Side-chain swaps in a helical minibinder for cytosolic iron-sulfur assembly component 2B

The target is cytosolic iron-sulfur assembly component 2B, and the binder is a small helical protein.

Target sequence: MVGHGPGPALENANPLVFRRSGERPVTAREEDDDLPDAIDDREIFDLIRSINDPEHPLTLEELNVVEQVRVKVNDAESTVAVEFTPTIPHCSMATLIGLSIKVKLIRSLPERFKVDVHITPGTHISEHAVNKQLADKERVAAALENSHLLEVVNQCLSARS

Starting binder sequence: DSDELKKRIKELIEYIEELIEDVEENFDGGSYLAKIVIALYKLFIDILEDLLDKDDDEEDIEDTLEFISTMADDLIAMLKRAQ

In silico complex, binder last:
């Protein structure tokens, strides 16, 4: 029976909460004083882990929406790929979450980087459609000219510490 | 076929425009959740308008229509529950 269960006020009223990982392990920087020229998965994860979920007073790391192991960086080819996992398979905020990740990385990384943001395979009912929108550079650029959408994205990107 | 899909795209745009009006009339448009819903509806309309201008394959058009229709209904339902 569709629609007969009790509906929470939020799409996911009881999300799984994950502890922040111990970050900032000692990096190779203290061993190598050559120009820091490589961006790696840790640096990318540090940029996106604190993005706020639009629905919950929690970050994407705390909800396990983003994980360091799902960040792939190829500095030689100037590519970054991030997989994100919505907390429920029918999350209606998935596009907004993906846009927030993409905007944060575009603003934070050198222009040479190609940023790919997509849903972890098998974790959302509209995976293909959402990924298509996030991959379309013209669509993303047009979305960012929309002041209503940009205001919401900027709220997700605001530091709460 | 193609003409039928374009008719469905236009019908969905009209539907979402009605949803925006409903949110603006019946909910506190200044609330954070209502702002998110309106912003997503406007994004959906932009996506649908692009479909009218492009020669996407029919399977991709169908997938996008299902995605937007499903998400649009879920968003208004979520907003009504929060009220």
């Amino acid at each position: 029976m569709v629609g007969h269960g009790p509906g929470p006020a939020l799409e996911n009223a009881n999300p799984l909460v994950f502890r922040r990982s111990g970050e900032r392990p000692v990096t190779a920087r203290e061993e190598d004083d050559d120009l820091p020229d490589a961006i790696d998965d840790r640096e990318i994860f540090d940029l996106i882990r604190s993005i706020n979920d639009p629905e919950h007073p929690l970050t994407l790391e705390e909800l396990n929406v983003v994980e360091q192991v799902r960040v792939k960086v190829n500095d030689a080819e100037s590519t970054v790929a991030v997989e994100f996992t919505p907390t429920i398979p029918h999350c209606s905020m998935a596009t907004l979450i993906g846009l927030s990740i993409k905007v944060k990385l575009i603003r934070s990384l050198p222009e040479r980087f190609k940023v790919d943001v997509h849903i972890t395979p098998g974790t959302h009912i509209s995976e293909h459609a959402v990924n298509k929108q996030l991959a379309d550079k013209e669509r993303v650029a047009a979305a960012l000219e929309n002041s209503h959408l940009l205001e919401v994205v900027n709220q997700c990107l605001s530091a709460r510490s | 076929d193609s003409d039928e899909l374009k008719k469905r795209i236009k019908e969905l745009i009209e539907y979402i425009e009605e949803l925006i009006e409903d949110v603006e009339e019946n909910f506190d448009g200044g609330s954070y959740l209502a702002k998110i819903v309106i912003a997503l509806y406007k994004l959906f309309i932009d996506i649908l308008e692009d479909l009218l201008d492009k020669d996407d394959d029919e399977e991709d058009i169908e997938d996008t229509l299902e995605f937007i229709s499903t998400m649009a209904d879920d968003l208004i339902a979520m907003l009504k529950r929060a009220q």

All structures here are modelled, and each effect on binding is a computational judgement, drawn from how a structure prediction model rates the interface; nothing has been measured.

The R81K mutant should bind the target about as avidly as the starting binder, which is the first working design. R81 sits near the end of the binder's third helix, where its side chain hydrogen-bonds to the backbone of the target's P8. K81 keeps the positive charge but makes no lasting contact with the target. The lost hydrogen bond probably contributed little. The working design keeps R81.

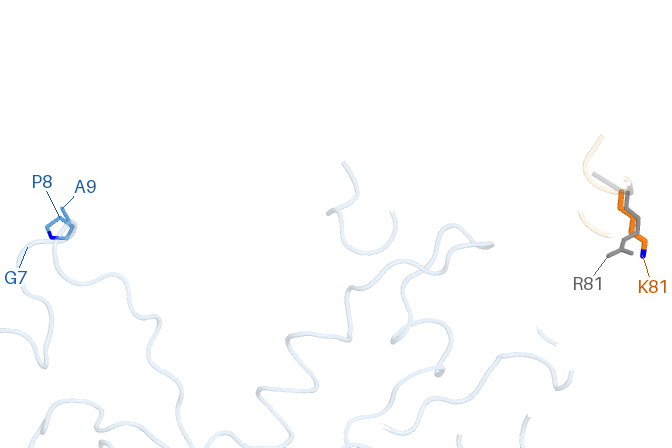
R81K, with the old side chain in gray, the new one in orange and the target's G7, P8 and A9 in blue. These views use one predicted model apiece and draw its polar contacts as dashes; the discussion ignores those that don't recur across predictions.

The form of the binder with K35R, L43Q, I47A and F67W together is predicted to grip the target far less tightly. In the working design, K35 forms a salt bridge with the target's E151, L43 lies against L149, and I47 against Q133 and R139, all from the second helix. F67, on the third helix, rests on S126, A129 and V130. The model settles on no reliable arrangement for the mutant, so its new contacts can't be read. L43Q and I47A both give up greasy surface, which may contribute, but the four swaps can't be separated. None is kept.

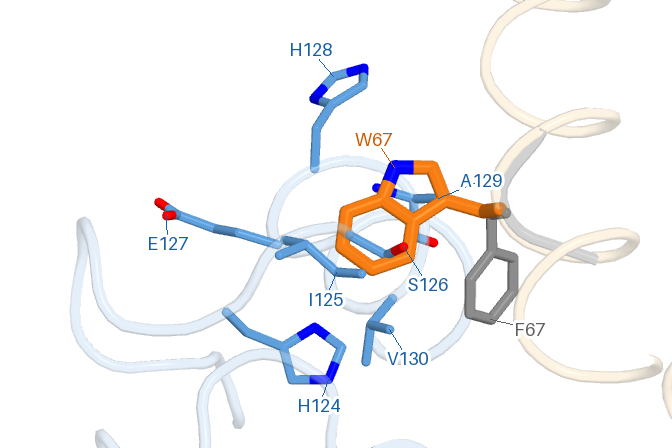
F67W, with the variant laid onto the earlier design's pose, beside the target's S126, A129 and V130.

When D60G is introduced into the working design, binding to the target is predicted to be severely weakened. D60 lies on the binder's third helix and forms a salt bridge with the target's K132. Glycine has no side chain to offer, and the complex is no longer modelled with confidence. The likeliest reason is that K132 loses its negatively charged partner. D60 stays.

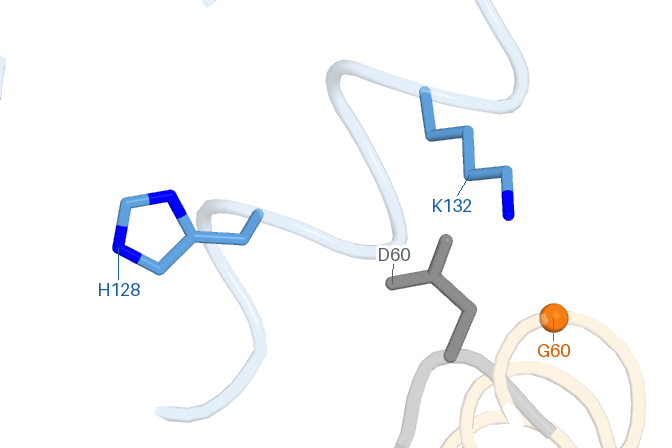
D60G, shown with the target's H128 and K132.

In the variant carrying L40V, K42R, D46I and D63R, the bond with the target is predicted to be weaker than in the working design. On the second helix, V40 rests on the target's M93, which L40 only grazed. R42 still lies against H148 but loses K42's hydrogen bond to it. D46 had a backbone hydrogen bond to R139; I46 loses that and sits against A143 instead. On the third helix, residue 63 makes no lasting contact before or after. Removing the acid of D46 near the positive R139 may hurt, though the swaps came together and no one of them can be blamed. All four are dropped.

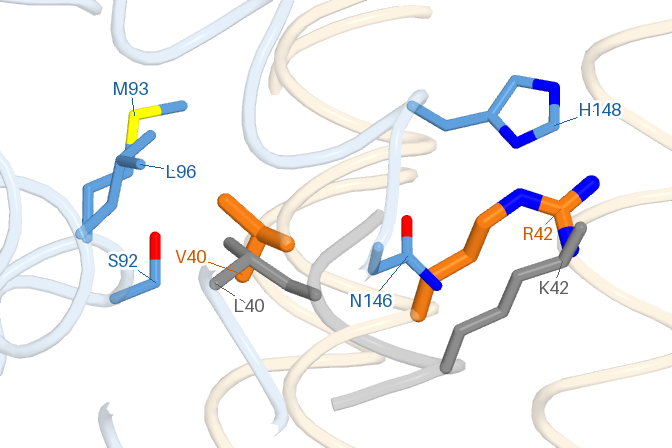
L40V and K42R, near the target's M93, L96, N146 and H148.

The mutant with A39R, L40R, L75V and R81E should bind the target far less avidly than the working design. The small A39 fits against the target's H148 and L149, whereas R39 finds no lasting contact. R40 lies against E55 and M93; V75 keeps its neighbour's S92 but loses M93; E81 gives up the hydrogen bond to P8 and rests on H90. The binder also sits differently on the target. Bulky, charged arginines probably suit this greasy stretch of the second helix poorly, but the shared blame can't be divided. The working design is unchanged.

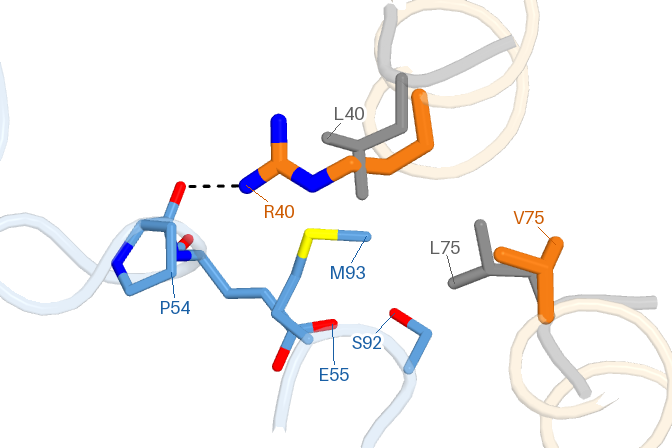
L40R and L75V, with the old binder laid onto the new pose, near the target's P54, E55, S92 and M93.

The D60F form of the binder is predicted to grip the target far less tightly. F60 actually touches more of the target than D60 did, lying against H128, A129 and K132. What it can't do is pair with the charge on K132, and that is the probable cost. Elsewhere, the backbone hydrogen bond from the binder's D46 to R139 disappears, and the binder's K54 comes close to R139, like charge to like. D60 is retained.

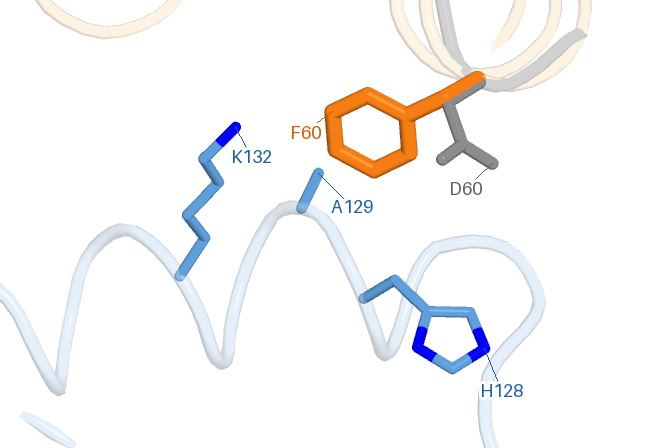
D60F, with the old binder laid onto the new pose, beside the target's H128, A129 and K132.

When Y32E is introduced into the working design, binding to the target is predicted to be left essentially unchanged. Y32 is at the start of the second helix, where its ring lies against the target's Q155. E32 only grazes that residue. The tyrosine's contact was probably worth little, since trading an aromatic ring for a charged side chain costs nothing noticeable. Y32 remains in the working design.

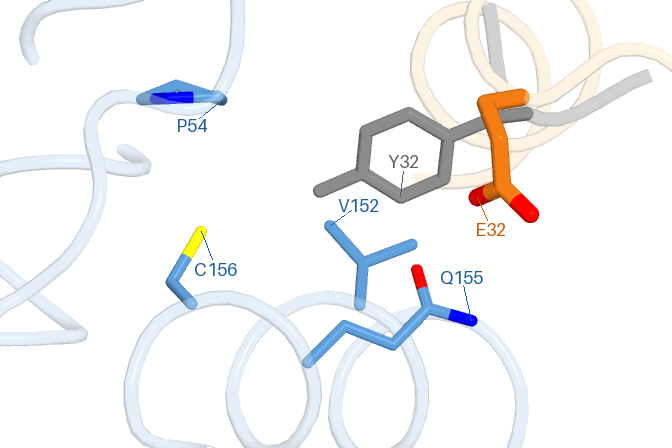
Y32E, with the target's P54, V152, Q155 and C156.

In the variant with K35Q, D46S, F67L and D74S, the bond with the target is predicted to be far weaker than in the working design. K35 had its salt bridge with the target's E151, D46 its backbone hydrogen bond to R139, and F67 its packing against S126, A129 and V130, while D74 merely brushed H90 and S92. The modelled complex is too uncertain to show what replaces them. Q35 carries no charge to answer E151, which may be part of the loss, but the effects of the four swaps remain tangled. None is carried forward.

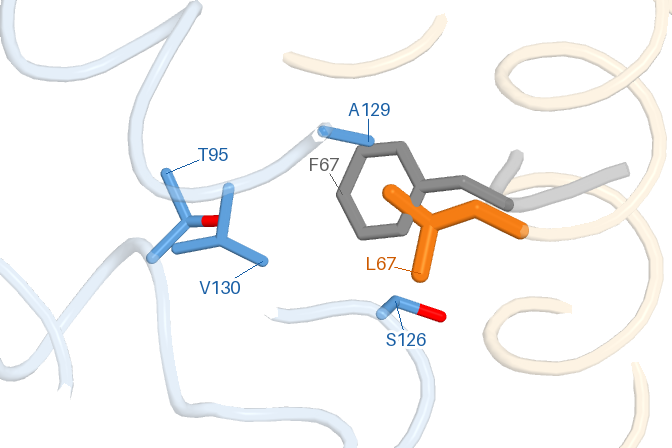
F67L, near the target's T95, S126, A129 and V130.

The D60E mutant should bind the target less avidly than the working design. This swap keeps the negative charge, and E60 still forms the salt bridge with the target's K132, now also lying against it. The contacts therefore don't explain the loss. Glutamate's extra length may fit less well here, which would mean that the charge alone isn't enough. D60 stays once more.

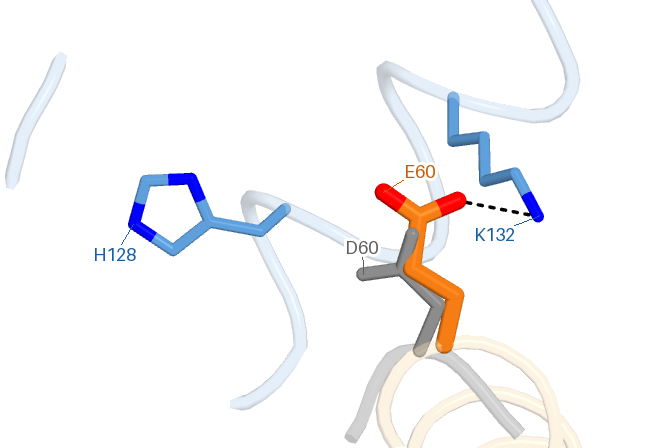
D60E, facing the target's H128 and K132.

The F67M form of the binder is predicted to grip the target more tightly. M67 touches the same three target residues as F67 did: S126, A129 and V130. The additions come from neighbours on the binder, as D46 gains a hydrogen bond to N146, and D60 gains one to H128 while also lying against K132. A slim, flexible methionine may fill this greasy spot while letting nearby side chains settle better. F67M is adopted, and the working design now carries M67.

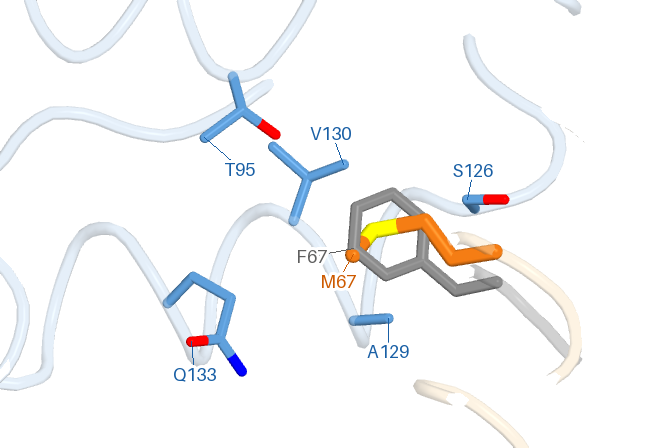
F67M, among the target's T95, S126, A129, V130 and Q133.

When Y32W, K42E, L43Y and M71A are introduced together into the working design, binding to the target is predicted to be improved. W32 hydrogen-bonds through its side chain to the backbone of P54 and lies against V152 and Q155, where Y32 reached only Q155. E42 keeps contact with H148 and adds a hydrogen bond to N146. Y43 spreads over T95, L99, A143 and L149, where L43 touched L149 alone. On the third helix, A71 still rests on S92 despite its small size. Against this, D46 loses its hydrogen bond to N146, and I47 its contact with R139. The broader aromatic surface probably helps, though the gain belongs to the set. All four swaps join the working design.

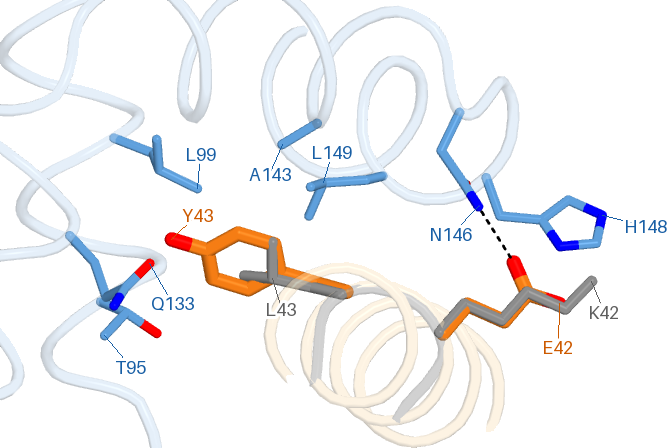
L43Y and K42E, around the target's T95, L99, A143, N146, H148 and L149.

In the D1M variant, the bond with the target is predicted to be about as strong as in the working design. D1 begins the loop at the front of the binder and has no lasting contact with the target; nor does M1. With neither side chain at the interface, it is unsurprising that losing a charge and gaining a greasy group makes little difference. The working design keeps D1.

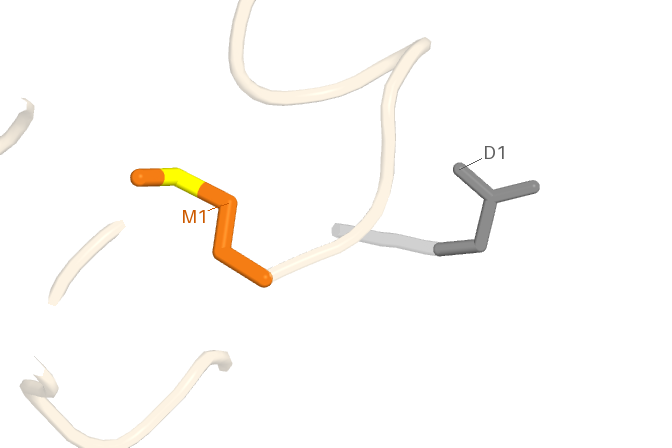
D1M, with the old binder laid onto the new pose; no target residue is close enough to be drawn.

The D63R mutant, now tested with that swap alone, should bind the target about as avidly as the working design. D63, on the third helix, just brushes the target's A129. R63 reaches H128, hydrogen-bonding to it and lying against it. Those new contacts bring no predicted gain, so they may be too marginal to matter. D63 is left in place.

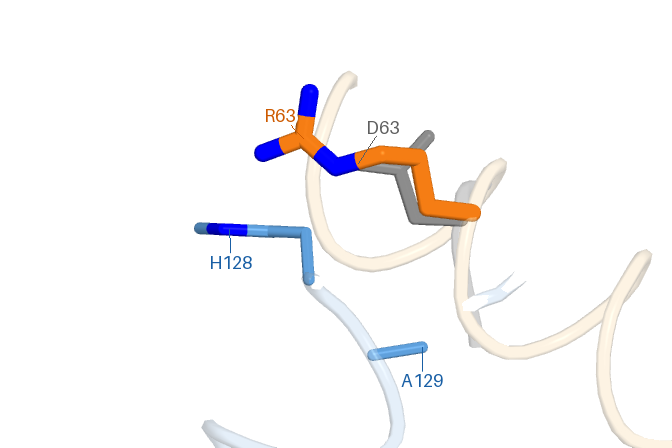
D63R, beside the target's H128 and A129.

The M78K form of the binder is predicted to grip the target more tightly. M78, towards the end of the third helix, lies against the target's E55 and M93. K78 gives up M93 but stays against E55 and forms a salt bridge with it. One turn back, the binder's D74 gains a hydrogen bond to S92 and packs against it. Opposite charges meeting at E55 probably account for much of the benefit. M78K is adopted into the working design.

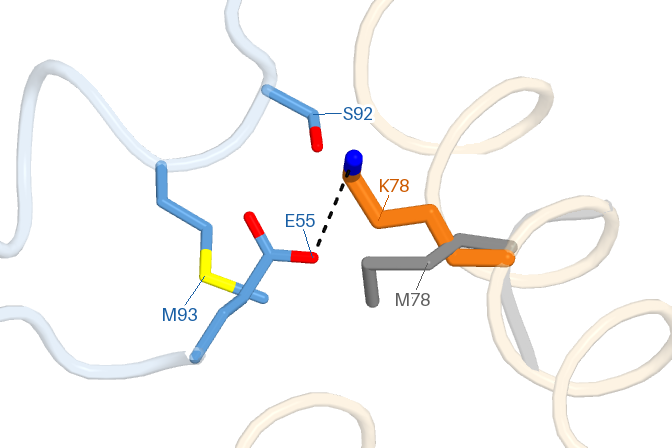
M78K, with the target's E55, S92 and M93.

When I36M, L40T, D74Q and K78H are introduced together into the working design, binding to the target is predicted to be severely weakened. M36 keeps I36's contacts with P54, M93 and V152 and adds L96. T40 grazes only L96, where L40 had skimmed S92, M93, T95 and L96. Q74 exchanges the hydrogen bond to S92 for one to the backbone of H90, and H78 hydrogen-bonds to E55 in place of the salt bridge. Losing the firm positive charge at 78 may matter, but so many contacts survive that they don't account for so large a fall. The working design stands.

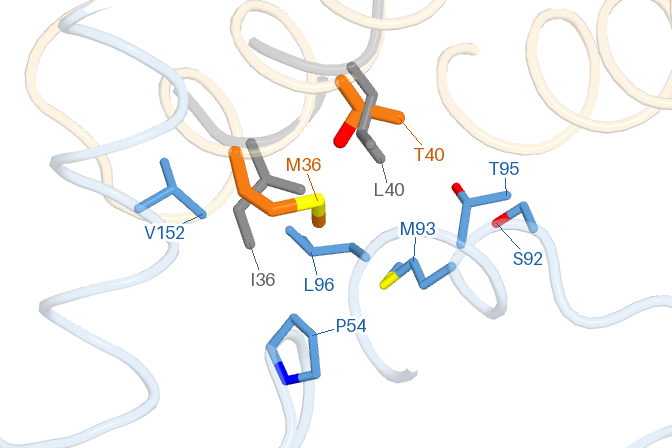
I36M and L40T, near the target's P54, M93, T95, L96 and V152.

In the I36V variant, the bond with the target is predicted to be about as strong as in the working design. I36 sits on the second helix against the target's P54, M93 and V152. The slightly smaller V36 lets go of P54 but holds the other two. It is still a greasy side chain in a greasy spot, which probably explains why so little changes. I36 is kept.

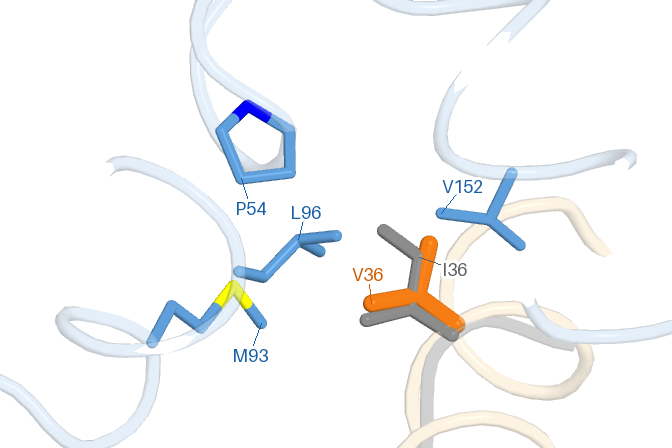
I36V, with the target's P54, M93, L96 and V152.

The D63R mutant, this time built with K78 already in place, should again bind the target about as avidly as the working design. D63 skims H128 and A129, and R63 lies against H128, without the hydrogen bond seen earlier. Reversing the charge here seems to matter little in either setting, probably because the position sits at the margin of the contact. D63 remains.

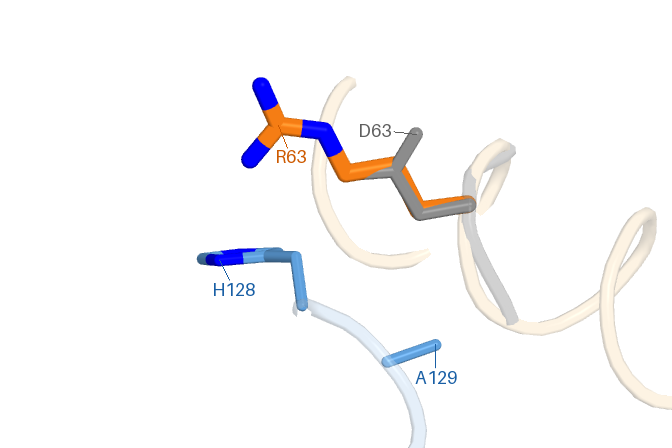
D63R in the later design, beside the target's H128 and A129.

The form of the binder with I36V, Y43F, D56E and E66D is predicted to grip the target about as tightly as the working design. V36 again gives up P54. F43, lacking tyrosine's hydroxyl, leaves T95 and L99 but keeps A143 and L149 and picks up R139. In the loop between the helices, E56 forms a salt bridge with K132, which D56 only skimmed. Residue 66 makes no lasting contact either way, and the binder's L40 now rests on L96. Small gains and losses may cancel, as most of the swaps are conservative. None is adopted.

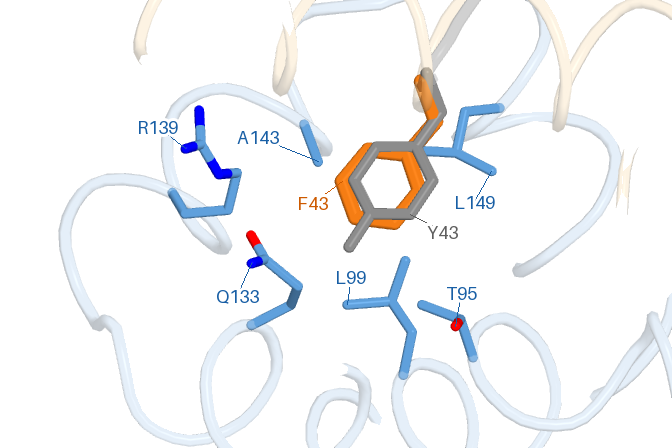
Y43F, among the target's T95, L99, R139, A143 and L149.

The best design overall is therefore the one carrying Y32W, K42E, L43Y, F67M, M71A and M78K, and it is predicted to bind far better than the starting binder.

Final binder sequence: DSDELKKRIKELIEYIEELIEDVEENFDGGSWLAKIVIALYEYFIDILEDLLDKDDDEEDIEDTLEMISTAADDLIAKLKRAQ

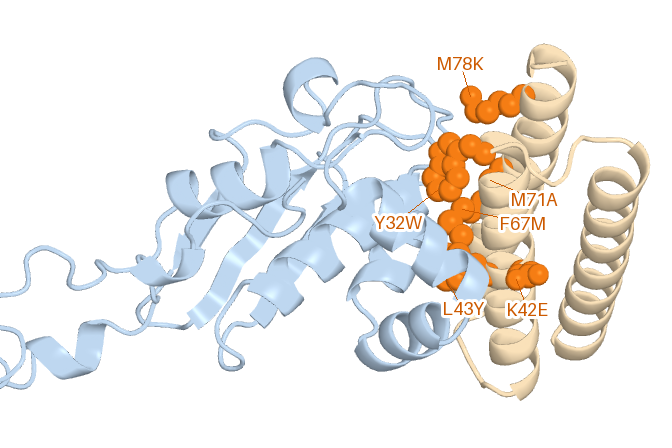
The whole final complex, with the target in pale blue, the binder in pale orange and the side chains that differ from the start as orange spheres.

The predictions favor a binder that lays two helices on this target, with greasy contacts in the middle and well-placed charges around them. The clearest single position is D60. Glycine, phenylalanine and even glutamate all lose there, so an aspartate facing the target's K132 is the choice to protect. At 78, a lysine facing E55 is favored over methionine. At 67, methionine is favored over phenylalanine; tryptophan and leucine appeared only in groups that failed, so they remain unjudged.

On the second helix, position 36 wants a greasy side chain, and valine serves about as well as isoleucine. Position 43 appears to suit a broad aromatic ring against A143 and L149, with or without the hydroxyl. W32 and E42 arrived with Y43 and A71 in one successful set, so their separate worth is unknown; at 32, even glutamate did no harm in the starting binder. K35, facing E151, and the small A39, against H148 and L149, are sensible to keep, though they were changed only within losing groups. The same caution covers D46, I47, D74 and L75, and also L40, where polar or charged replacements appeared only in large losses.

What to avoid, then, is disturbing D60, and, with less certainty, placing bulky charges at 39 and 40 or stripping greasy surface from the second helix. Positions 1, 63 and 81 tolerate single swaps with little predicted effect, so a new contact at the edge shouldn't be counted as a gain in itself.